# Nanobody substitutions against a UPF0033 domain protein

The target is a UPF0033 domain-containing protein from Micrococcales.

Target sequence: MNESPDLDARGLLCPLPVIRLARLARDLPPGSALLVLADDPAAESDIPAWARMRGHEVRLERRGGHTAYTVVLG

Starting nanobody, numbered sequentially along the chain: EVQLVESGGGLVQPGRSLTLSCAASGFTGPILFSGWYRQAPGKQRELVAAIFLLRTIYADSVKGRFTISRDNAKNSIYLQMNSLRPEDTALYYCAAVDLETGDDYWGQGTQVTVSS

Folding the sequences together gives this model.
């Protein structure tokens, strides 16, 4: 099953998933929806914290081997 | 233009203390990550301590001995290094990441040498 995330951060550890997401988001307009995959447990708190600081919305879904984050840019 | 300037390195005996300082300038917005890395000869650069998303991170090898702190009024971060050991000998770099852009910035490094 193929999934085409906007950012594939699986295998990356804190702080890299958040830093990579910040770099991706800077070039995208408000309202953009991004799919981010990450497997570092710290990302489950870090990505939502980053989103709050930046005014973005985030929803997460755990998938067994990783977590998928849907980020809507504010 | 973003600049990070480290100071406070030097030669000290084992068991002594040093405080490293990093003065930051040129940031136009909040900082996502700020902290200290170190690199000893022949080794990879490693994270020592950082402030990241309102939490602190320490390498296991320095936990309980080193303390990172930030003074927002002075745009500075500090690394208090207590109970120094010869294996703490390294070039210490200040690093920061801009919250809005994700761009990373590095200082030139300050040498810490712990030797009898």
């Amino acid at each position: 099953m193929n999934e085409s995330p906007d950012l594939d951060a699986r295998g990356l550890l804190c702080p890299l998933p958040v830093i990579r997401l910040a770099r991706l988001a800077r070039d995208l307009p408000p309202g953009s929806a991004l799919l981010v995959l990450a497997d570092d447990p710290a990302a489950e708190s870090d990505i939502p914290a980053w989103a709050r600081m930046r005014g973005h919305e985030v929803r997460l879904e755990r998938r067994g081997g990783h977590t998928a984050y849907t980020v809507v840019l504010g | 233009e973003v600049q990070l300037v480290e100071s406070g390195g030097g030669l000290v005996q084992p068991g002594r203390s040093l405080t490293l300082s990093c003065a930051a300038s040129g940031f136009t917005g909040p900082i996502l990550f700020s902290g200290w890395y170190r690199q000893a000869p022949g080794k990879q650069r490693e994270l020592v301590a950082a402030i990241f998303l309102l939490r602190t991170i320490y390498a296991d090898s320095v936990k309980g001995r080193f303390t990172i702190s930030r003074d927002n009024a002075k745009n500075s971060i500090y690394l208090q290094m207590n109970s120094l050991r010869p294996e703490d000998t390294a070039l210490y770099y200040c690093a920061a990441v801009d919250l809005e852009t994700g761009d990373d910035y590095w200082g030139q490094g300050t040498q810490v040498t712990v030797s009898s």

All structures here are predicted, and every change in binding is a computational model's judgment of those structures rather than a measurement.

## CDR3 beside the target helix

Q: Does G102->V, in the binder's CDR3, carry any binding penalty?

A: None; predicted binding improves, and this mutant becomes the parent. Glycine offers only a backbone hydrogen bond to target R23. Valine keeps that bond and adds packing against target A22 and R23, although binder L32 and V97 both lose their packing with target I19. A small nonpolar side chain probably fills space along the helix that glycine leaves empty.

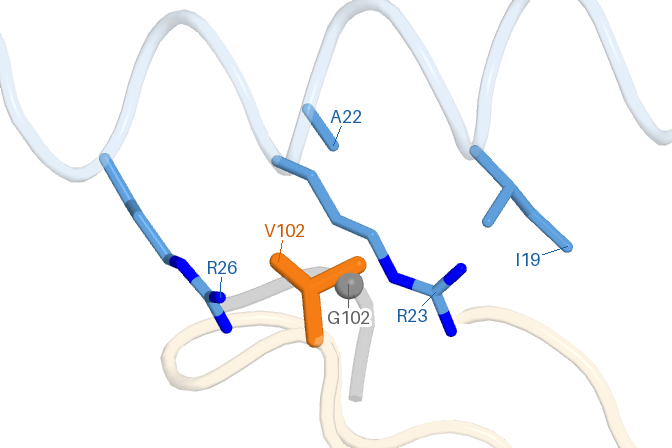
G102->V near target I19, A22, R23 and R26, with the old residue gray, the new one orange and the target's residues blue. These views use one predicted model apiece and draw its polar contacts as dashes; the text goes by what most predictions agree on, which may be fewer bonds.

## CDR1 near target V18

Q: After L32->F in CDR1, does binding to the target go down?

A: Yes, predicted binding drops sharply, so the parent stays. Leucine rests against target V18, while phenylalanine reaches V18, I19, A22 and W50. The wider contact does not explain the loss, though the rigid ring may fit poorly between these helical residues.

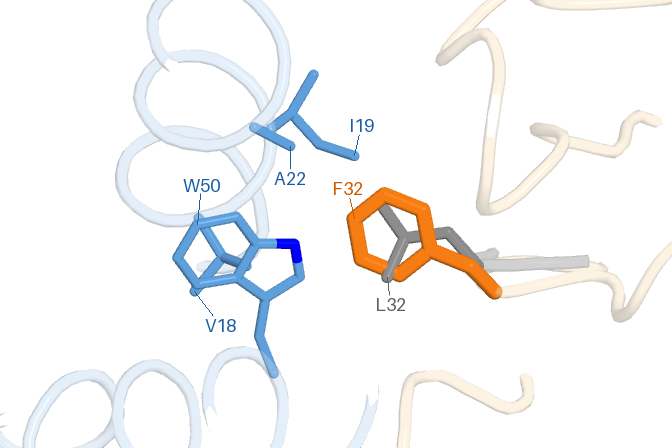
L32->F with target V18, I19, A22 and W50.

Q: What happens to affinity when L32->W is introduced into the binder?

A: Predicted affinity falls steeply, and L32 is retained. Where leucine touches target V18, the tryptophan mutant cannot be placed reliably on the target. Excess bulk is a plausible cause, but there are no dependable contacts to confirm it.

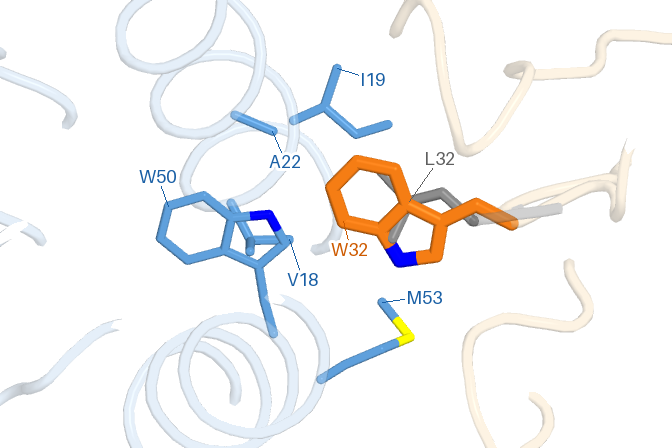
L32->W with target V18, I19, A22, W50 and M53.

## Contacts across the three loops

Q: Is there a binding cost to D104->R in CDR3?

A: Yes, the model predicts a cost, and the parent is unchanged. Aspartate forms a salt bridge with target R23, which the new arginine only grazes. Binder D103 also loses its salt bridge to target R26, while binder L32 and V97 regain packing with target I19. A positive charge likely suits this arginine-bearing stretch of helix poorly.

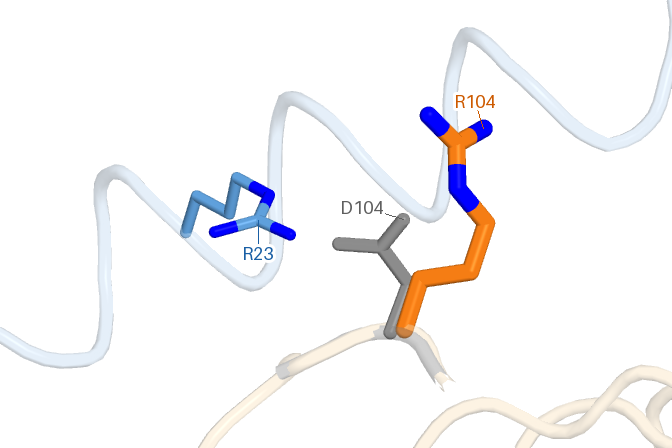
D104->R with target R23.

Q: Does binding weaken after I57->Y in CDR2?

A: Yes, it is predicted to weaken, so I57 stays. Isoleucine lies against C14 in a target loop, whereas tyrosine finds no lasting partner. Binder L32 also comes away from target V18. The compact aliphatic side chain seems to suit this loop better than a long ring with a polar tip.

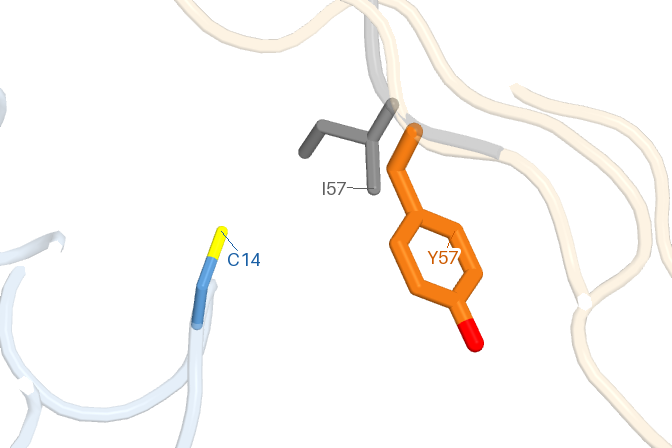
I57->Y with target C14.

Q: How does affinity respond to L32->P in CDR1?

A: Computed affinity falls a long way, and the parent keeps leucine, with its contact to target V18. The proline mutant yields no trustworthy bound arrangement. Proline restricts the backbone and lacks an amide hydrogen, so it may distort CDR1. Together with the two aromatic mutants, this suggests that the position needs both moderate size and ordinary backbone geometry.

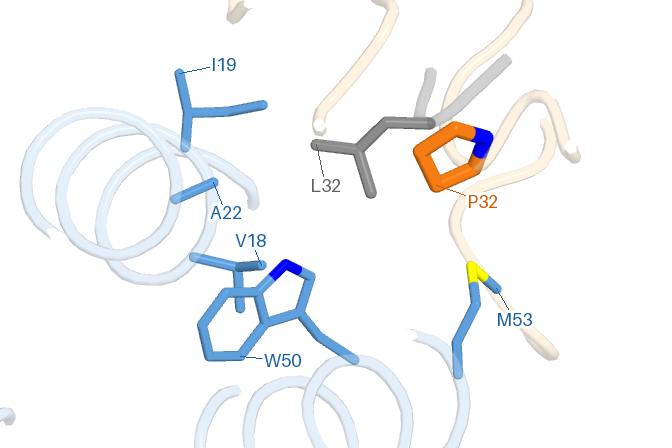
L32->P with target V18, I19, A22, W50 and M53.

Q: Any binding penalty from V102->W in CDR3?

A: Yes, a large predicted penalty, so valine remains. Valine packs against target A22 and R23 and makes a backbone hydrogen bond to R23. With tryptophan, the model settles on no convincing complex. The space beside the helix is probably too small for a double ring.

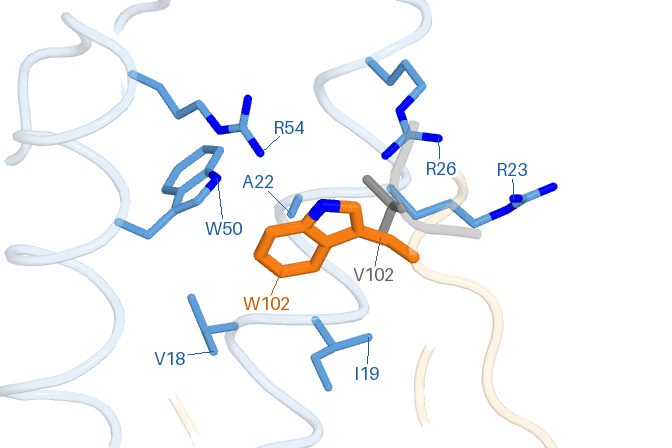
V102->W with target residues including A22, R23, R26 and W50.

Q: With F52->W in CDR2, does binding decline?

A: Yes, modelled binding declines greatly, and F52 is kept. Phenylalanine contacts target C14, P15, V18 and D46. Tryptophan retains all of these, reaches target I19 and forms a hydrogen bond to D46, while binder L32 loses contact with target V18. These contacts do not account for so large a drop. The bigger ring may crowd a site that phenylalanine already fills.

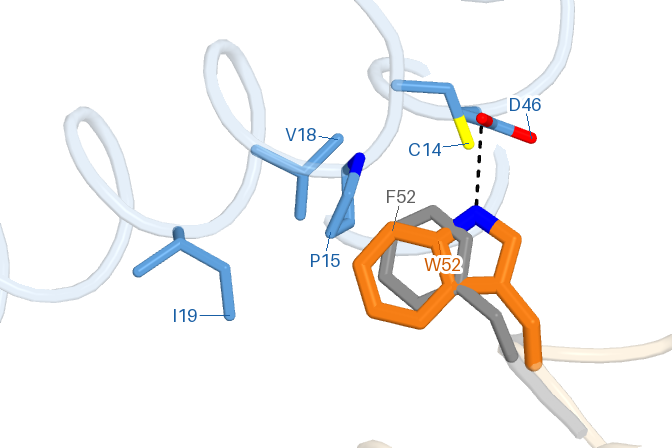
F52->W with target C14, P15, V18, I19 and D46.

Q: What does L53->F, the next position in CDR2, do to affinity?

A: Predicted affinity drops heavily, and the parent stands. Leucine sits against target D46 and W50. Phenylalanine keeps W50 but trades D46 for target V18 and M53, and binder L32 no longer touches V18. The ring apparently cannot sit where the branched side chain does, and may disturb its neighbors.

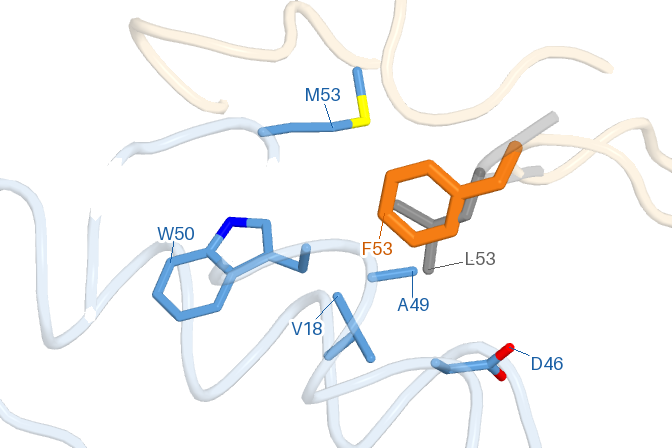
L53->F with target V18, D46, A49, W50 and M53.

## CDR3 along target I19 to R26

Q: Does V102->D cost the binder anything?

A: Yes, the predicted binding cost is large, so V102 stays. Valine's packing with target A22 and R23 and its backbone hydrogen bond give way to a complex too uncertain to interpret. Aspartate might seem a natural partner for the nearby target arginines, but tucking a charge against A22 probably means shedding water without enough compensation.

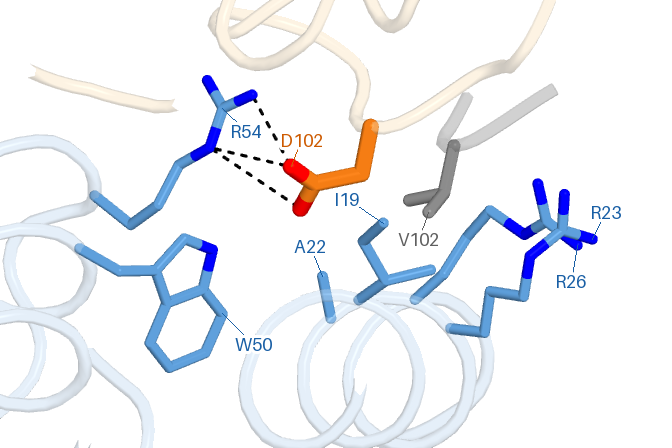
V102->D with target residues including I19, A22, R23 and R26.

Q: Does binding go down after V97->I in CDR3?

A: No, predicted binding goes up instead, and this mutant becomes the parent, carrying V102 and I97. Valine only brushes target I19, whereas isoleucine, one carbon larger, packs against it. Binder L32 loses its contact with target V18. The likely gain comes from closing a small gap between two hydrophobic side chains.

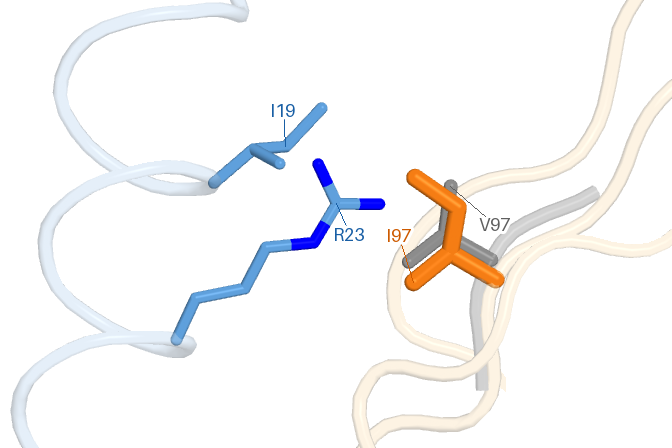
V97->I with target I19 and R23.

Q: What happens to affinity when V102->D is introduced into this new parent?

A: Computed affinity again falls sharply, and valine is retained. In this parent, V102 lies against target A22, R23 and R26, while the aspartate mutant once more has no reliable placement. The same result in both backgrounds supports the inference that a negative charge is unwelcome at this position.

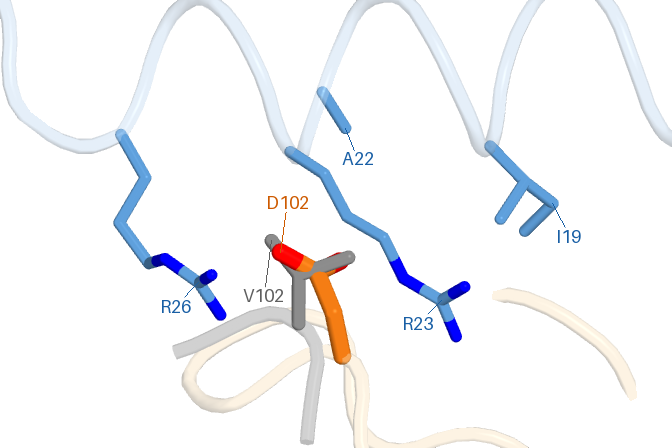
V102->D with target I19, A22, R23 and R26.

Q: Is binding penalized by V102->I?

A: Yes, heavily in the prediction, so the parent is unchanged. Isoleucine touches target A22, R23 and R26 just as valine does, but neighboring binder D103 loses its salt bridge to R26. That loss alone may not explain the size of the drop. One reading is that valine already fills the available room, so an extra carbon shifts the loop.

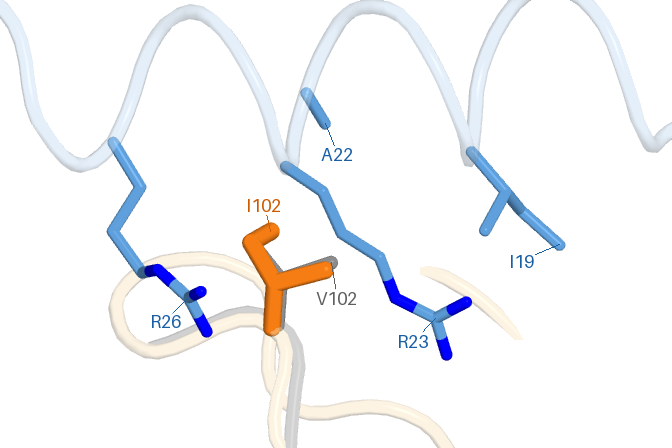
V102->I with target I19, A22, R23 and R26.

## CDR1 at the target loop

Q: After F33->L in CDR1, is binding any weaker?

A: No, it is predicted to be stronger, and L33 joins I97 and V102 in the parent. Both phenylalanine and leucine pack against target P15, but with leucine, binder framework residue L47 reaches P15 too. The smaller side chain may let the target's proline settle closer to the body of the nanobody.

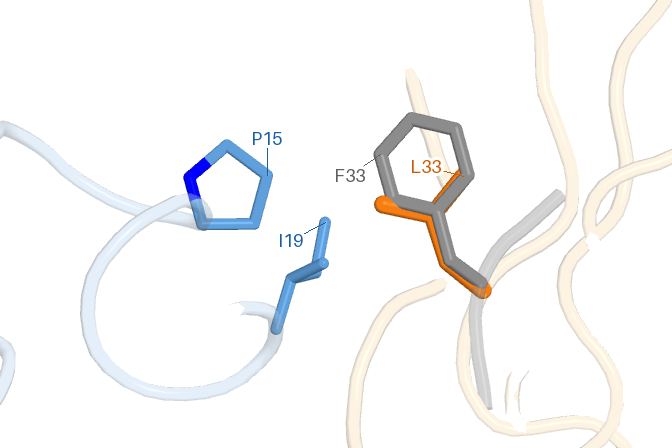
F33->L with target P15 and I19.

## CDR3 and the target arginines

Q: How does affinity change with D104->E?

A: Predicted affinity holds about steady, and the parent keeps D104. Glutamate preserves the salt bridge to target R23, although binder D103 loses its bridge to target R26. Set beside the arginine mutant, this suggests that negative charge matters more than side-chain length at position 104, and that the D103 bridge is not always essential.

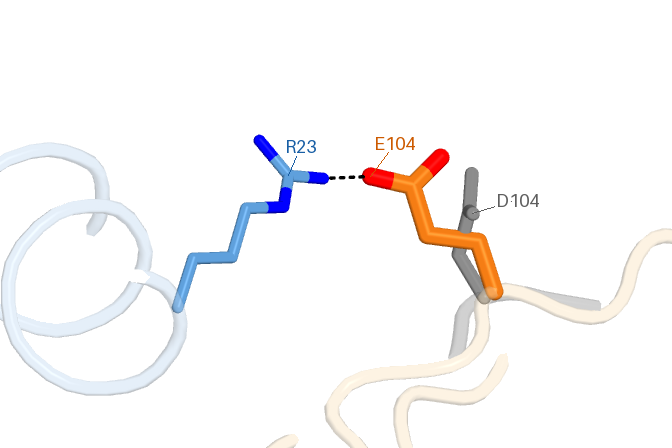
D104->E with target R23.

Q: Does V102->A bring a binding penalty?

A: The model predicts no real penalty and no bonus either, so valine stays. Alanine still packs against target A22 and R23. It gives up packing with target R26 but makes backbone hydrogen bonds to both arginines, and binder L32 regains contact with target V18. These gains may offset the smaller nonpolar surface.

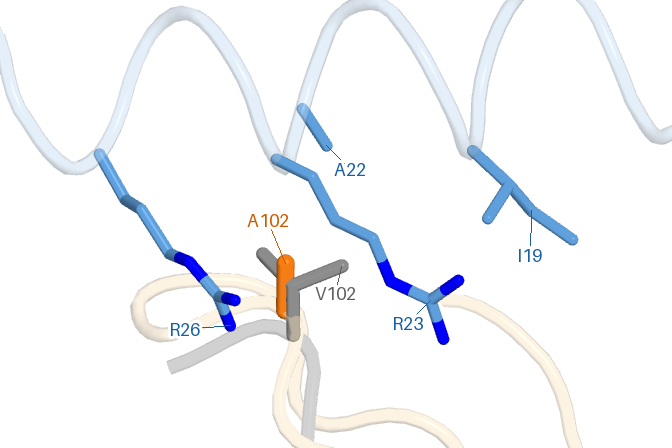
V102->A with target I19, A22, R23 and R26.

## The whole interface

The best design of the series combines F33->L, V97->I and G102->V. It is predicted to bind far better than the starting nanobody, and its interface is modelled with confidence.

Final sequence: EVQLVESGGGLVQPGRSLTLSCAASGFTGPILLSGWYRQAPGKQRELVAAIFLLRTIYADSVKGRFTISRDNAKNSIYLQMNSLRPEDTALYYCAAIDLETVDDYWGQGTQVTVSS

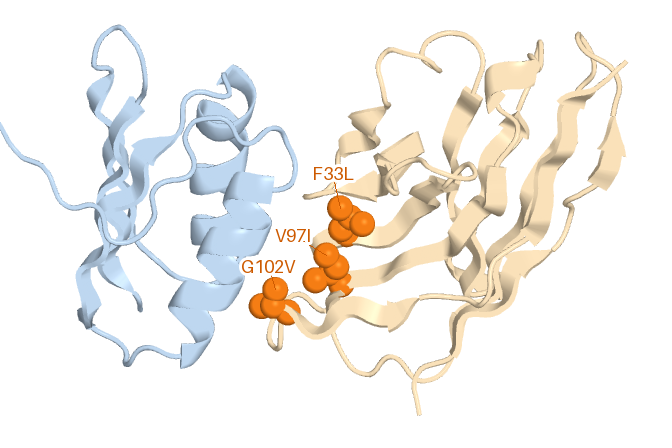
The final complex, with the target pale blue, the binder pale orange and the side chains that differ from the start shown as orange spheres.

Against this target, the predictions favor closely sized hydrophobic side chains flanked by acidic ones. Binder L33, L47, F52 and I57 cover the target loop at C14 and P15. Binder F52 and L53 meet target V18 and D46, with L53 also reaching W50. Isoleucine at binder position 97 suits target I19, and position 102 does best with a small nonpolar residue, valine or alanine, beside target A22 and R23.

Among the charged contacts, the predictions favor aspartate or glutamate at binder position 104, opposite target R23. Binder D103 and the backbone of T101 engage target R26, binder R55 pairs with target D46, and binder L99 and E100 lie against the target's M53 and R54 patch. These last binder positions are not varied, so their preferences remain open.

The predictions disfavor aromatic rings at binder positions 32, 53 and 57, tryptophan at 52, proline at 32, arginine at 104, and aspartate or side chains larger than valine at 102. L32 is worth keeping even though it makes no steady target contact in the final model. Fit appears to matter more than reach, since a larger side chain can touch more of this target and still give much weaker predicted binding.